# Substitutions in a nanobody against a helix-turn-helix protein

The target was a helix-turn-helix protein, possibly a single domain of a larger chain. Its binding site spanned several helices and adjoining loops, offering exposed backbone, hydroxyl groups, tyrosine rings and acidic side chains.

Target sequence: MDYDKPLTKKQCELFAFMLKQKRIVNKVTLKELGSKLGYSIATISNWENLKSAPDLYNVEDVATYFNLPLNVFIGEG

Starting binder, a 115-residue nanobody (VHH): QLQLVESGGGLVQAGGSMRLSCAASRNINSLSVGWHRQAPGKQRELVAKIFDVNANYADSVKGRFTISRDNTKNTVYLQMNSLKVEDTAVYYCAAFDSGASRRYWGQGTQVTVSS

Computed backbone of the complex, before any changes:
């Protein structure tokens, strides 16, 4: 997998949806997730609201936190 | 544009210590900044990162490595203690700017841990 390749718009949209879904279902606040992963509340909120794009390293951090494979968050490449 | 320059790498015996520095060309207080490493034939992996006062570590280095920063010098440090041969890699400083949706990389510095 090419970690330097920008995510597509569809991948960013899926990531935003799945990030929010998994965060809410697991009752994790933006602050709590950010503190654990080393990101600001604004950074995570901007991903969820499609105001910014994550890179694949950001996606990996989130997937690892929830103990899920990358494809849950961005689909099969 | 952000430029990152790593220093402090080299050869060290197993069990030893080493400190890496990453100097940034501008203020990085609002960025997530950290270190990745790449050993020959392996994918680049996160080692440690810091945002504000929150630091995160890969399980393989937890308790042995400490990330810190000096905001007055726009510099991030990686203190590596109890080094193992498995820590041998090129270490890259990286900064993530979520506002620009951009990750910046340094050129890397070689760390070689000999038995």
């Amino acid at each position: 997998m090419d970690y330097d390749k920008p995510l597509t718009k569809k991948q960013c949209e899926l990531f935003a949806f799945m990030l929010k879904q998994k965060r809410i279902v697991n009752k994790v606040t933006l602050k709590e997730l950010g503190s654990k992963l080393g990101y600001s509340i604004a950074t995570i909120s901007n991903w969820e609201n499609l105001k910014s794009a994550p890179d694949l390293y950001n996606v990996e951090d989130v997937a690892t936190y929830f103990n899920l494979p990358l494809n849950v968050f961005i689909g099969e490449g | 544009q952000l430029q990152l320059v790593e220093s402090g790498g080299g050869l060290v015996q197993a069990g030893g210590s080493m400190r890496l520095s990453c100097a940034a060309s501008r203020n990085i207080n609002s960025l997530s900044v950290g270190w990745h490493r790449q050993a020959p034939g392996k994918q680049r992996e996160l080692v440690a990162k810091i945002f504000d006062v929150n630091a995160n570590y890969a399980d393989s280095v937890k308790g042995r490595f400490t990330i810190s920063r000096d905001n007055t010098k726009n510099t991030v440090y990686l203190q590596m203690n109890s080094l193992k041969v498995e820590d041998t890699a090129v270490y890259y400083c990286a900064a993530f700017d979520s506002g620009a949706s951009r990750r910046y990389w340094g050129q890397g510095t070689q760390v070689t841990v000999s038995s």

Residues were numbered sequentially along each chain, not by an antibody scheme. All structures and outcomes were computed, and none was measured in the laboratory.

In the starting model, binder S32 in CDR1 and K49, F51, N54 and N56 in CDR2 lay along target S35 to S40. In CDR3, F96 rested against target W47, S98 hydrogen-bonded to target T43, and R103 formed a salt bridge with target D55. Each variant was built on, and compared with, the best design so far, called the baseline.

Variant 1. In silico, S32A with S98D lowered affinity for the target. Binder A32 lost the serine's hydrogen bond to the target G38 backbone, while D98 kept a bond to target T43 and added bonds to target S40. The nanobody shifted, and its N56 lost contact with target K36 and L37, so the losses may have outweighed the new bonds. The starting design remained the baseline.

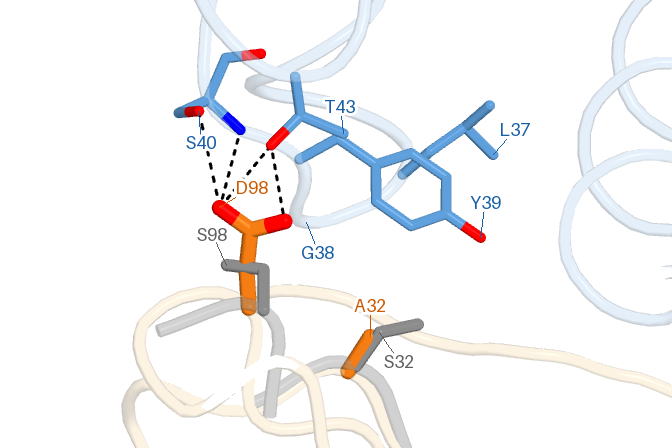
S32A and S98D are shown near target L37 to S40 and T43, with old side chains gray, new ones orange and target residues blue. Dashes in these pictures mark polar contacts in a single prediction; the description keeps to bonds found in a majority of the models.

Variant 2. Here S32M with N56T reduced predicted binding. Binder M32 only grazed target L37 to Y39, and T56 made no lasting contact where asparagine had bonded to the target K36 backbone. Giving up backbone hydrogen bonds at both positions was a plausible cause.

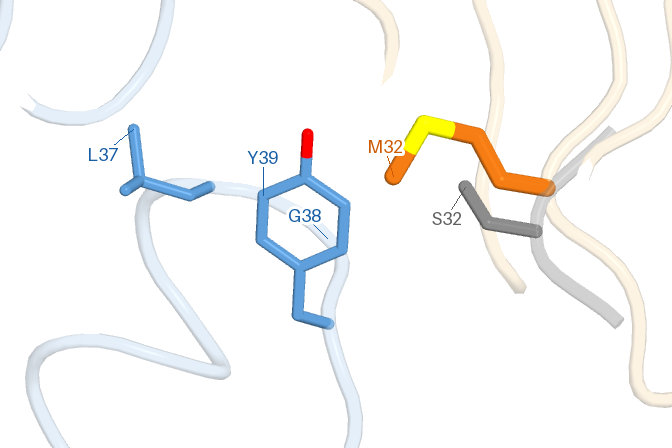
S32M is shown beside target L37, G38 and Y39.

Variant 3. For modelled binding, F51K with F96M was strongly detrimental. Binder F51 had covered target G38 to S40, and F96 had lain against target W47, D55 and N58. The variant could not be placed reliably, so the value of those flat aromatic surfaces could only be inferred.

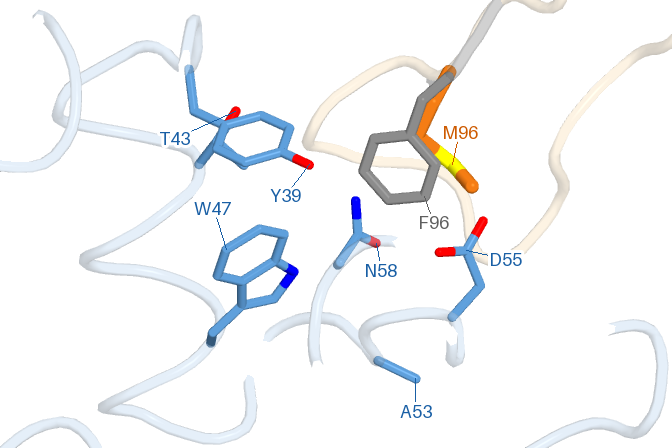
F96M is overlaid on the baseline pose near target W47, D55 and N58.

Variant 4. The S32N and S101I variant was expected to bind less tightly than the baseline. Binder N32 bonded to the backbone of target L37 instead of G38. Binder I101, lacking a hydroxyl, lost the bond to the target A53 backbone and merely brushed target T43, apparently gaining little packing in return.

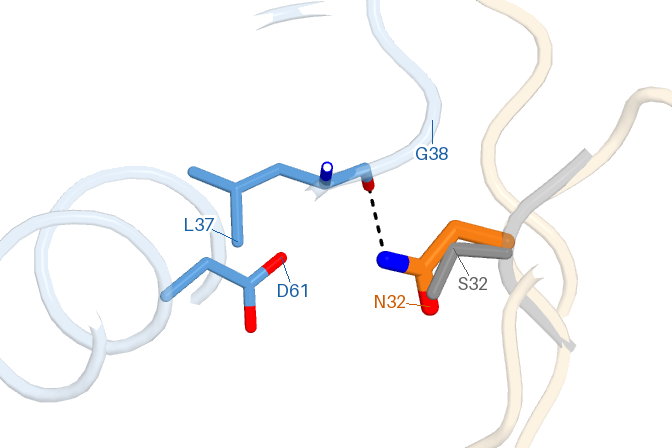
S32N is shown with target L37, G38 and D61.

Variant 5. The prediction suggested that K49H with S98D might well tighten binding. Binder H49 gave up the lysine's salt bridge with target D61 but kept the bond to the target L37 backbone and lay against target G38 and Y39. Binder D98 bonded to target N46 and S52, both suitable donors for a carboxylate. Neither substitution could be credited alone, and both entered the baseline.

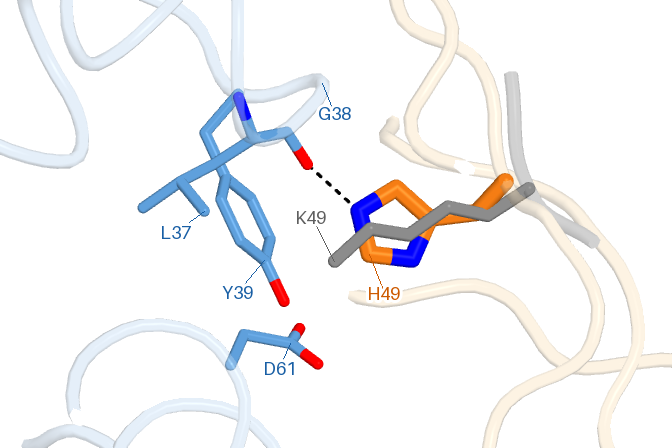
K49H is shown with target L37, G38, Y39 and D61.

Variant 6. In silico, D98N with S101T sharply lowered affinity. The neutral binder N98 bonded to target S40 and T43 instead of N46 and S52, and T101 lost the serine's bond to the target A53 backbone. The missing charge, the lost backbone bond or both could have been responsible.

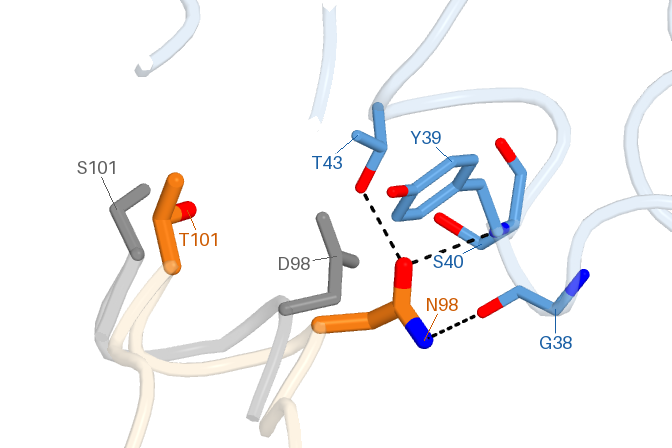
D98N and S101T are shown near target G38 to S40 and T43.

Variant 7. Here S32A with N56I raised predicted binding. Binder position 56 left target L37 for T64 and Y65, whose methyl group and ring suited a nonpolar side chain, while A32 lost the bond to target G38. The nanobody shifted, bringing its framework Q43 against target M1 and its L46 against target E60. In this pose, binder F96 met target Y39, and binder D98 bonded to target S40 and T43. The gain may have reflected this whole rearrangement, and both substitutions were carried forward.

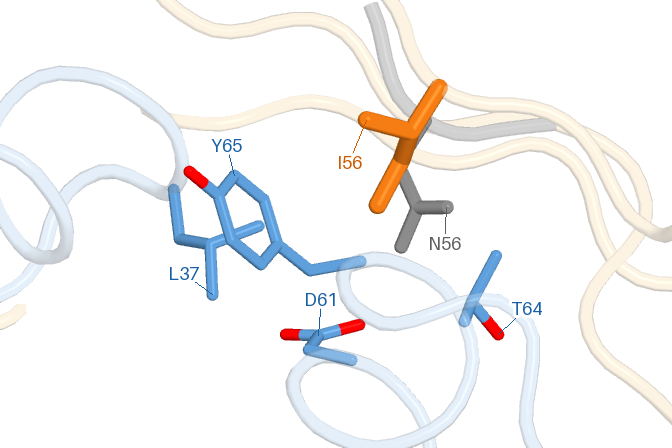
N56I is shown with target L37, D61, T64 and Y65.

Variant 8. As far as computed binding went, I56W with F96Y was highly detrimental. Binder W56 retained target T64 but lost Y65, suggesting that the bulky indole fitted poorly. Binder Y96 lay against target Y39 as phenylalanine had, while the salt bridge from binder R103 moved from target D55 to D61.

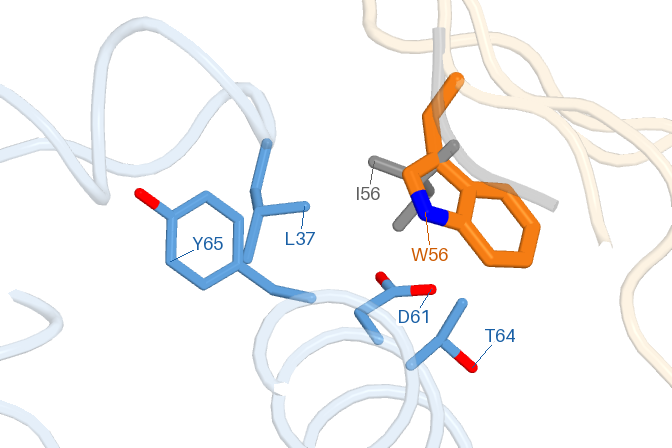
I56W is shown with target L37, D61, T64 and Y65.

Variant 9. The D98S and R103Y variant was predicted to bind far less tightly than the baseline. It removed the binder carboxylate that bonded to target S40 and T43, along with the positive charge paired with target D55. No dependable pose emerged to show what the replacements did.

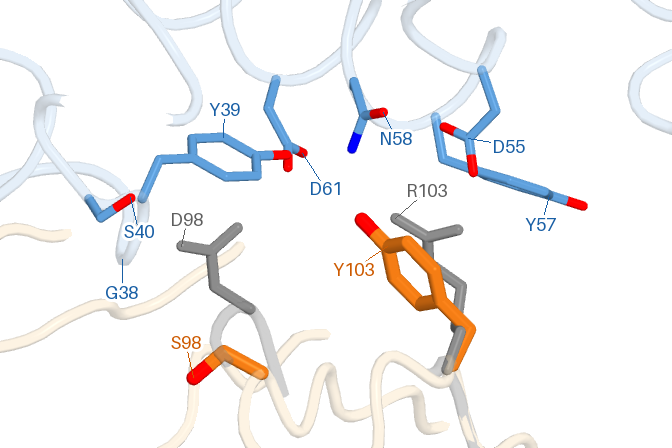
D98S and R103Y are overlaid on the baseline pose near target Y39, S40, D55 and Y57.

Variant 10. Judged by the prediction, N54Y with D98I might well weaken binding greatly. Binder N54 had bonded to the target S35 backbone, and isoleucine could not reproduce the side-chain bonds from binder D98 to target S40 and T43. Lost polar contacts were a plausible cause, although the variant's placement was uncertain.

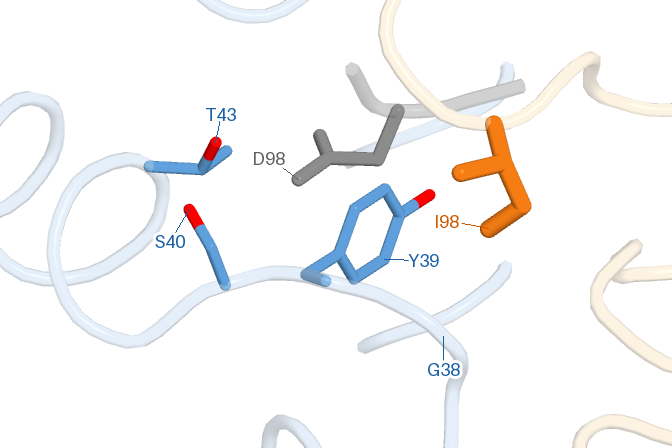
D98I is overlaid on the baseline pose near target G38 to S40 and T43.

Variant 11. In silico, D98P with R103S greatly reduced affinity. Proline offered no hydrogen-bonding side chain to target S40 and T43, and serine lacked the arginine's charge and reach toward target D55 and Y57. The complex was too uncertain to confirm either explanation.

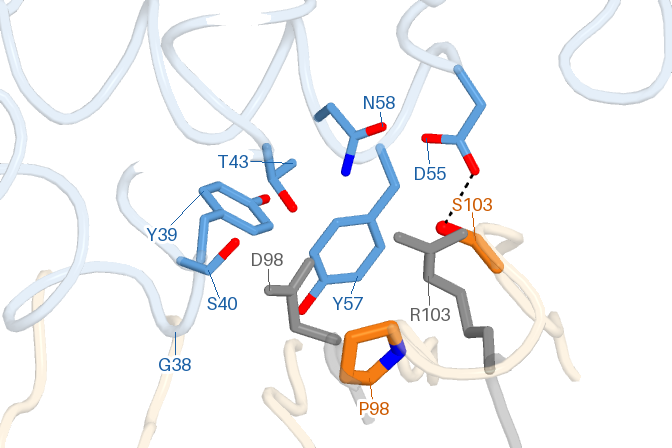
D98P and R103S are shown with target S40, T43, D55 and Y57.

Variant 12. Here A58K with D98T lowered modelled binding. Binder position 58 only skimmed target T64 before and after the change. Binder T98 lost the bonds to target S40 and T43 and scarcely reached target G38, suggesting that a hydroxyl was a poor stand-in for the carboxylate.

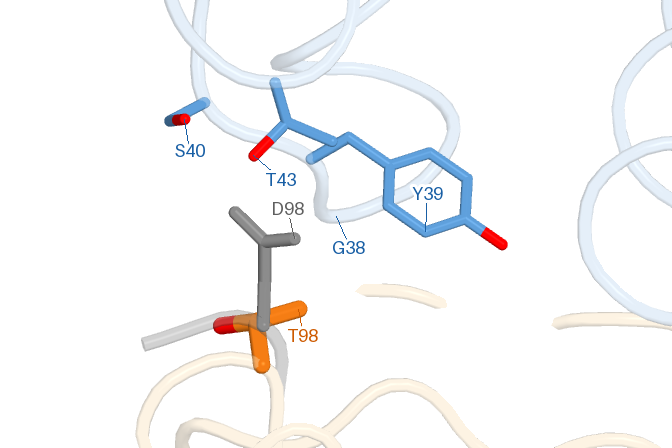
D98T is shown with target G38 to S40 and T43.

Variant 13. For predicted binding, Y57R with R103F was severely detrimental. Binder Y57 had made only glancing contact with target T64, whereas binder R103 had paired with target D55 and rested on target Y57. Loss of that arginine seemed the likelier cause, but no reliable pose was obtained.

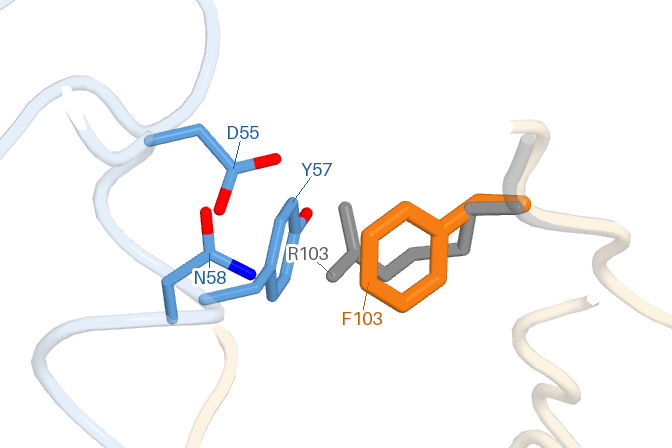
R103F is overlaid on the baseline pose near target D55, Y57 and N58.

Variant 14. The N54Q and I56H variant was expected to bind much less tightly than the baseline. The longer binder Q54 touched target S35 without the backbone bond, and the more polar H56 left target T64 and Y65 for K36 and L37. The nanobody shifted and lost framework contacts with target M1 and E60, which probably added to the cost.

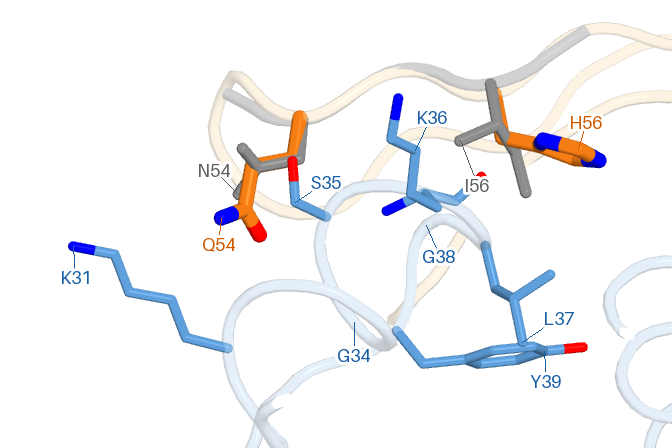
N54Q and I56H are shown near target K31 and G34 to Y39.

Variant 15. On the computed evidence, A32S with F96Y might well strengthen binding. The restored binder S32 only grazed target L37, without regaining its original hydrogen bond, and Y96 lay against target Y39 as F96 had. These contacts did not explain the gain. Both substitutions entered the baseline, and the acceptance of Y96 here suggested that I56W had been the liability in variant 8.

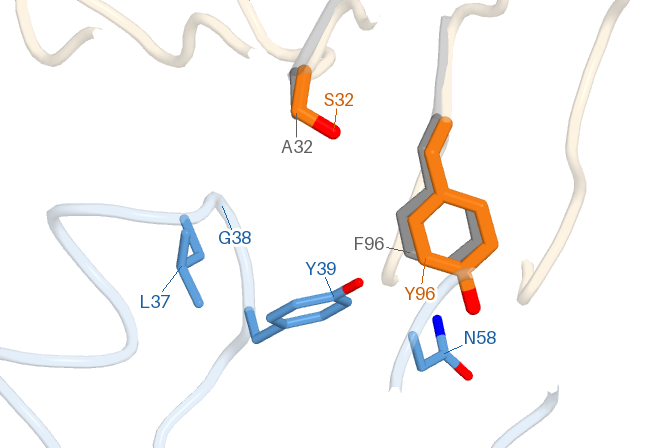
A32S and F96Y are shown with target L37 to Y39 and N58.

Variant 16. In silico, H49N with F51Y lowered affinity steeply. Binder N49 bonded to the backbone of target L37 and G38 but lost the histidine's packing, while the ring at binder position 51 slid from target S35–G38 to G38–S40. The shifted pose broke framework hydrogen bonds to target M1 and Y3, and the new contacts apparently did not compensate.

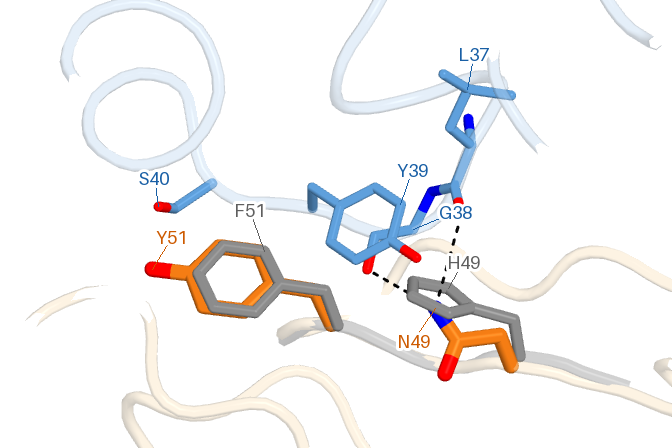
H49N and F51Y are shown with target L37 to S40.

Variant 17. Here N54Q with R103N greatly weakened predicted binding. The pair lengthened the binder amide that had bonded to target S35 and removed the charge facing target D55. Either change could have mattered, and the variant had no trustworthy pose.

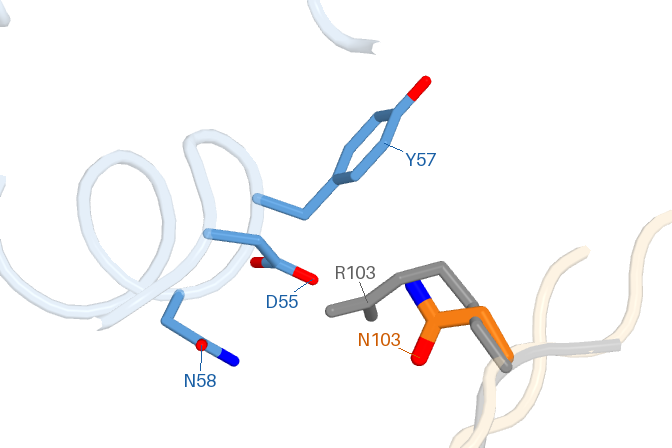
R103N is overlaid on the baseline pose near target D55, Y57 and N58.

Variant 18. As far as modelled binding went, F51K with I56Y was strongly detrimental. A flexible, charged side chain replaced the binder ring covering target S35 to G38, and a larger aromatic replaced the isoleucine against target T64 and Y65. Both may have disrupted packing, although the nanobody could not be positioned with confidence.

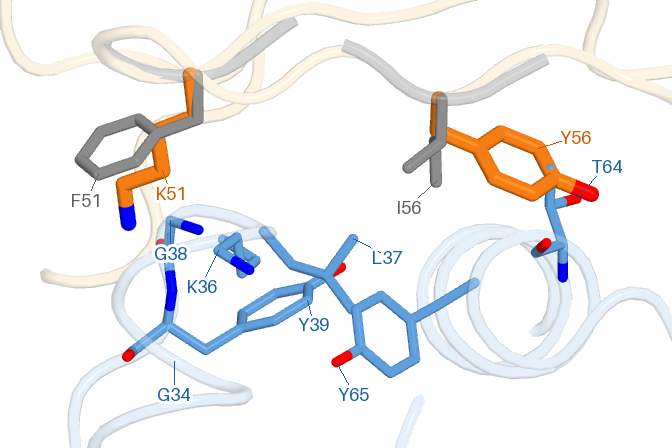
F51K and I56Y are overlaid on the baseline pose near target K36 to Y39, T64 and Y65.

The best design was variant 15, which differed from the start by K49H, N56I, F96Y and S98D, with position 32 back at serine. It had a confidently modelled interface and was predicted to bind far better than the starting nanobody.

Final sequence: QLQLVESGGGLVQAGGSMRLSCAASRNINSLSVGWHRQAPGKQRELVAHIFDVNAIYADSVKGRFTISRDNTKNTVYLQMNSLKVEDTAVYYCAAYDDGASRRYWGQGTQVTVSS

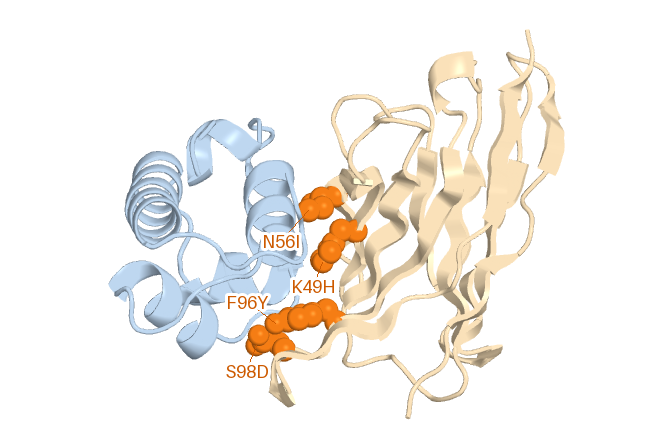
The final complex is shown with the target pale blue, the binder pale orange and the side chains that differ from the start as orange spheres.

Because substitutions came in pairs, preferences at single positions remained inferences. In CDR3, the predictions favored aspartate at binder position 98, bonding to target S40 and T43, and arginine at 103, pairing with target D55. Along target S35 to G38, they favored binder H49 and N54 for backbone hydrogen bonds and F51 for aromatic packing. They also favored a medium-sized aliphatic side chain, isoleucine, at binder position 56 against target T64 and Y65, an aromatic ring at 96 against target Y39, and a small residue at 32. The binder framework completed the interface, with H36 and W105 on target Y57, Q43 and R44 at the target's N-terminus, and L46 on target E60.

The predictions disfavored variants that removed the charge of binder D98 or R103, replaced F51, enlarged N54, or put an aromatic ring at 56. Context also mattered: S32A and S98D lowered predicted binding together on the starting design, yet each later belonged to a favored pair.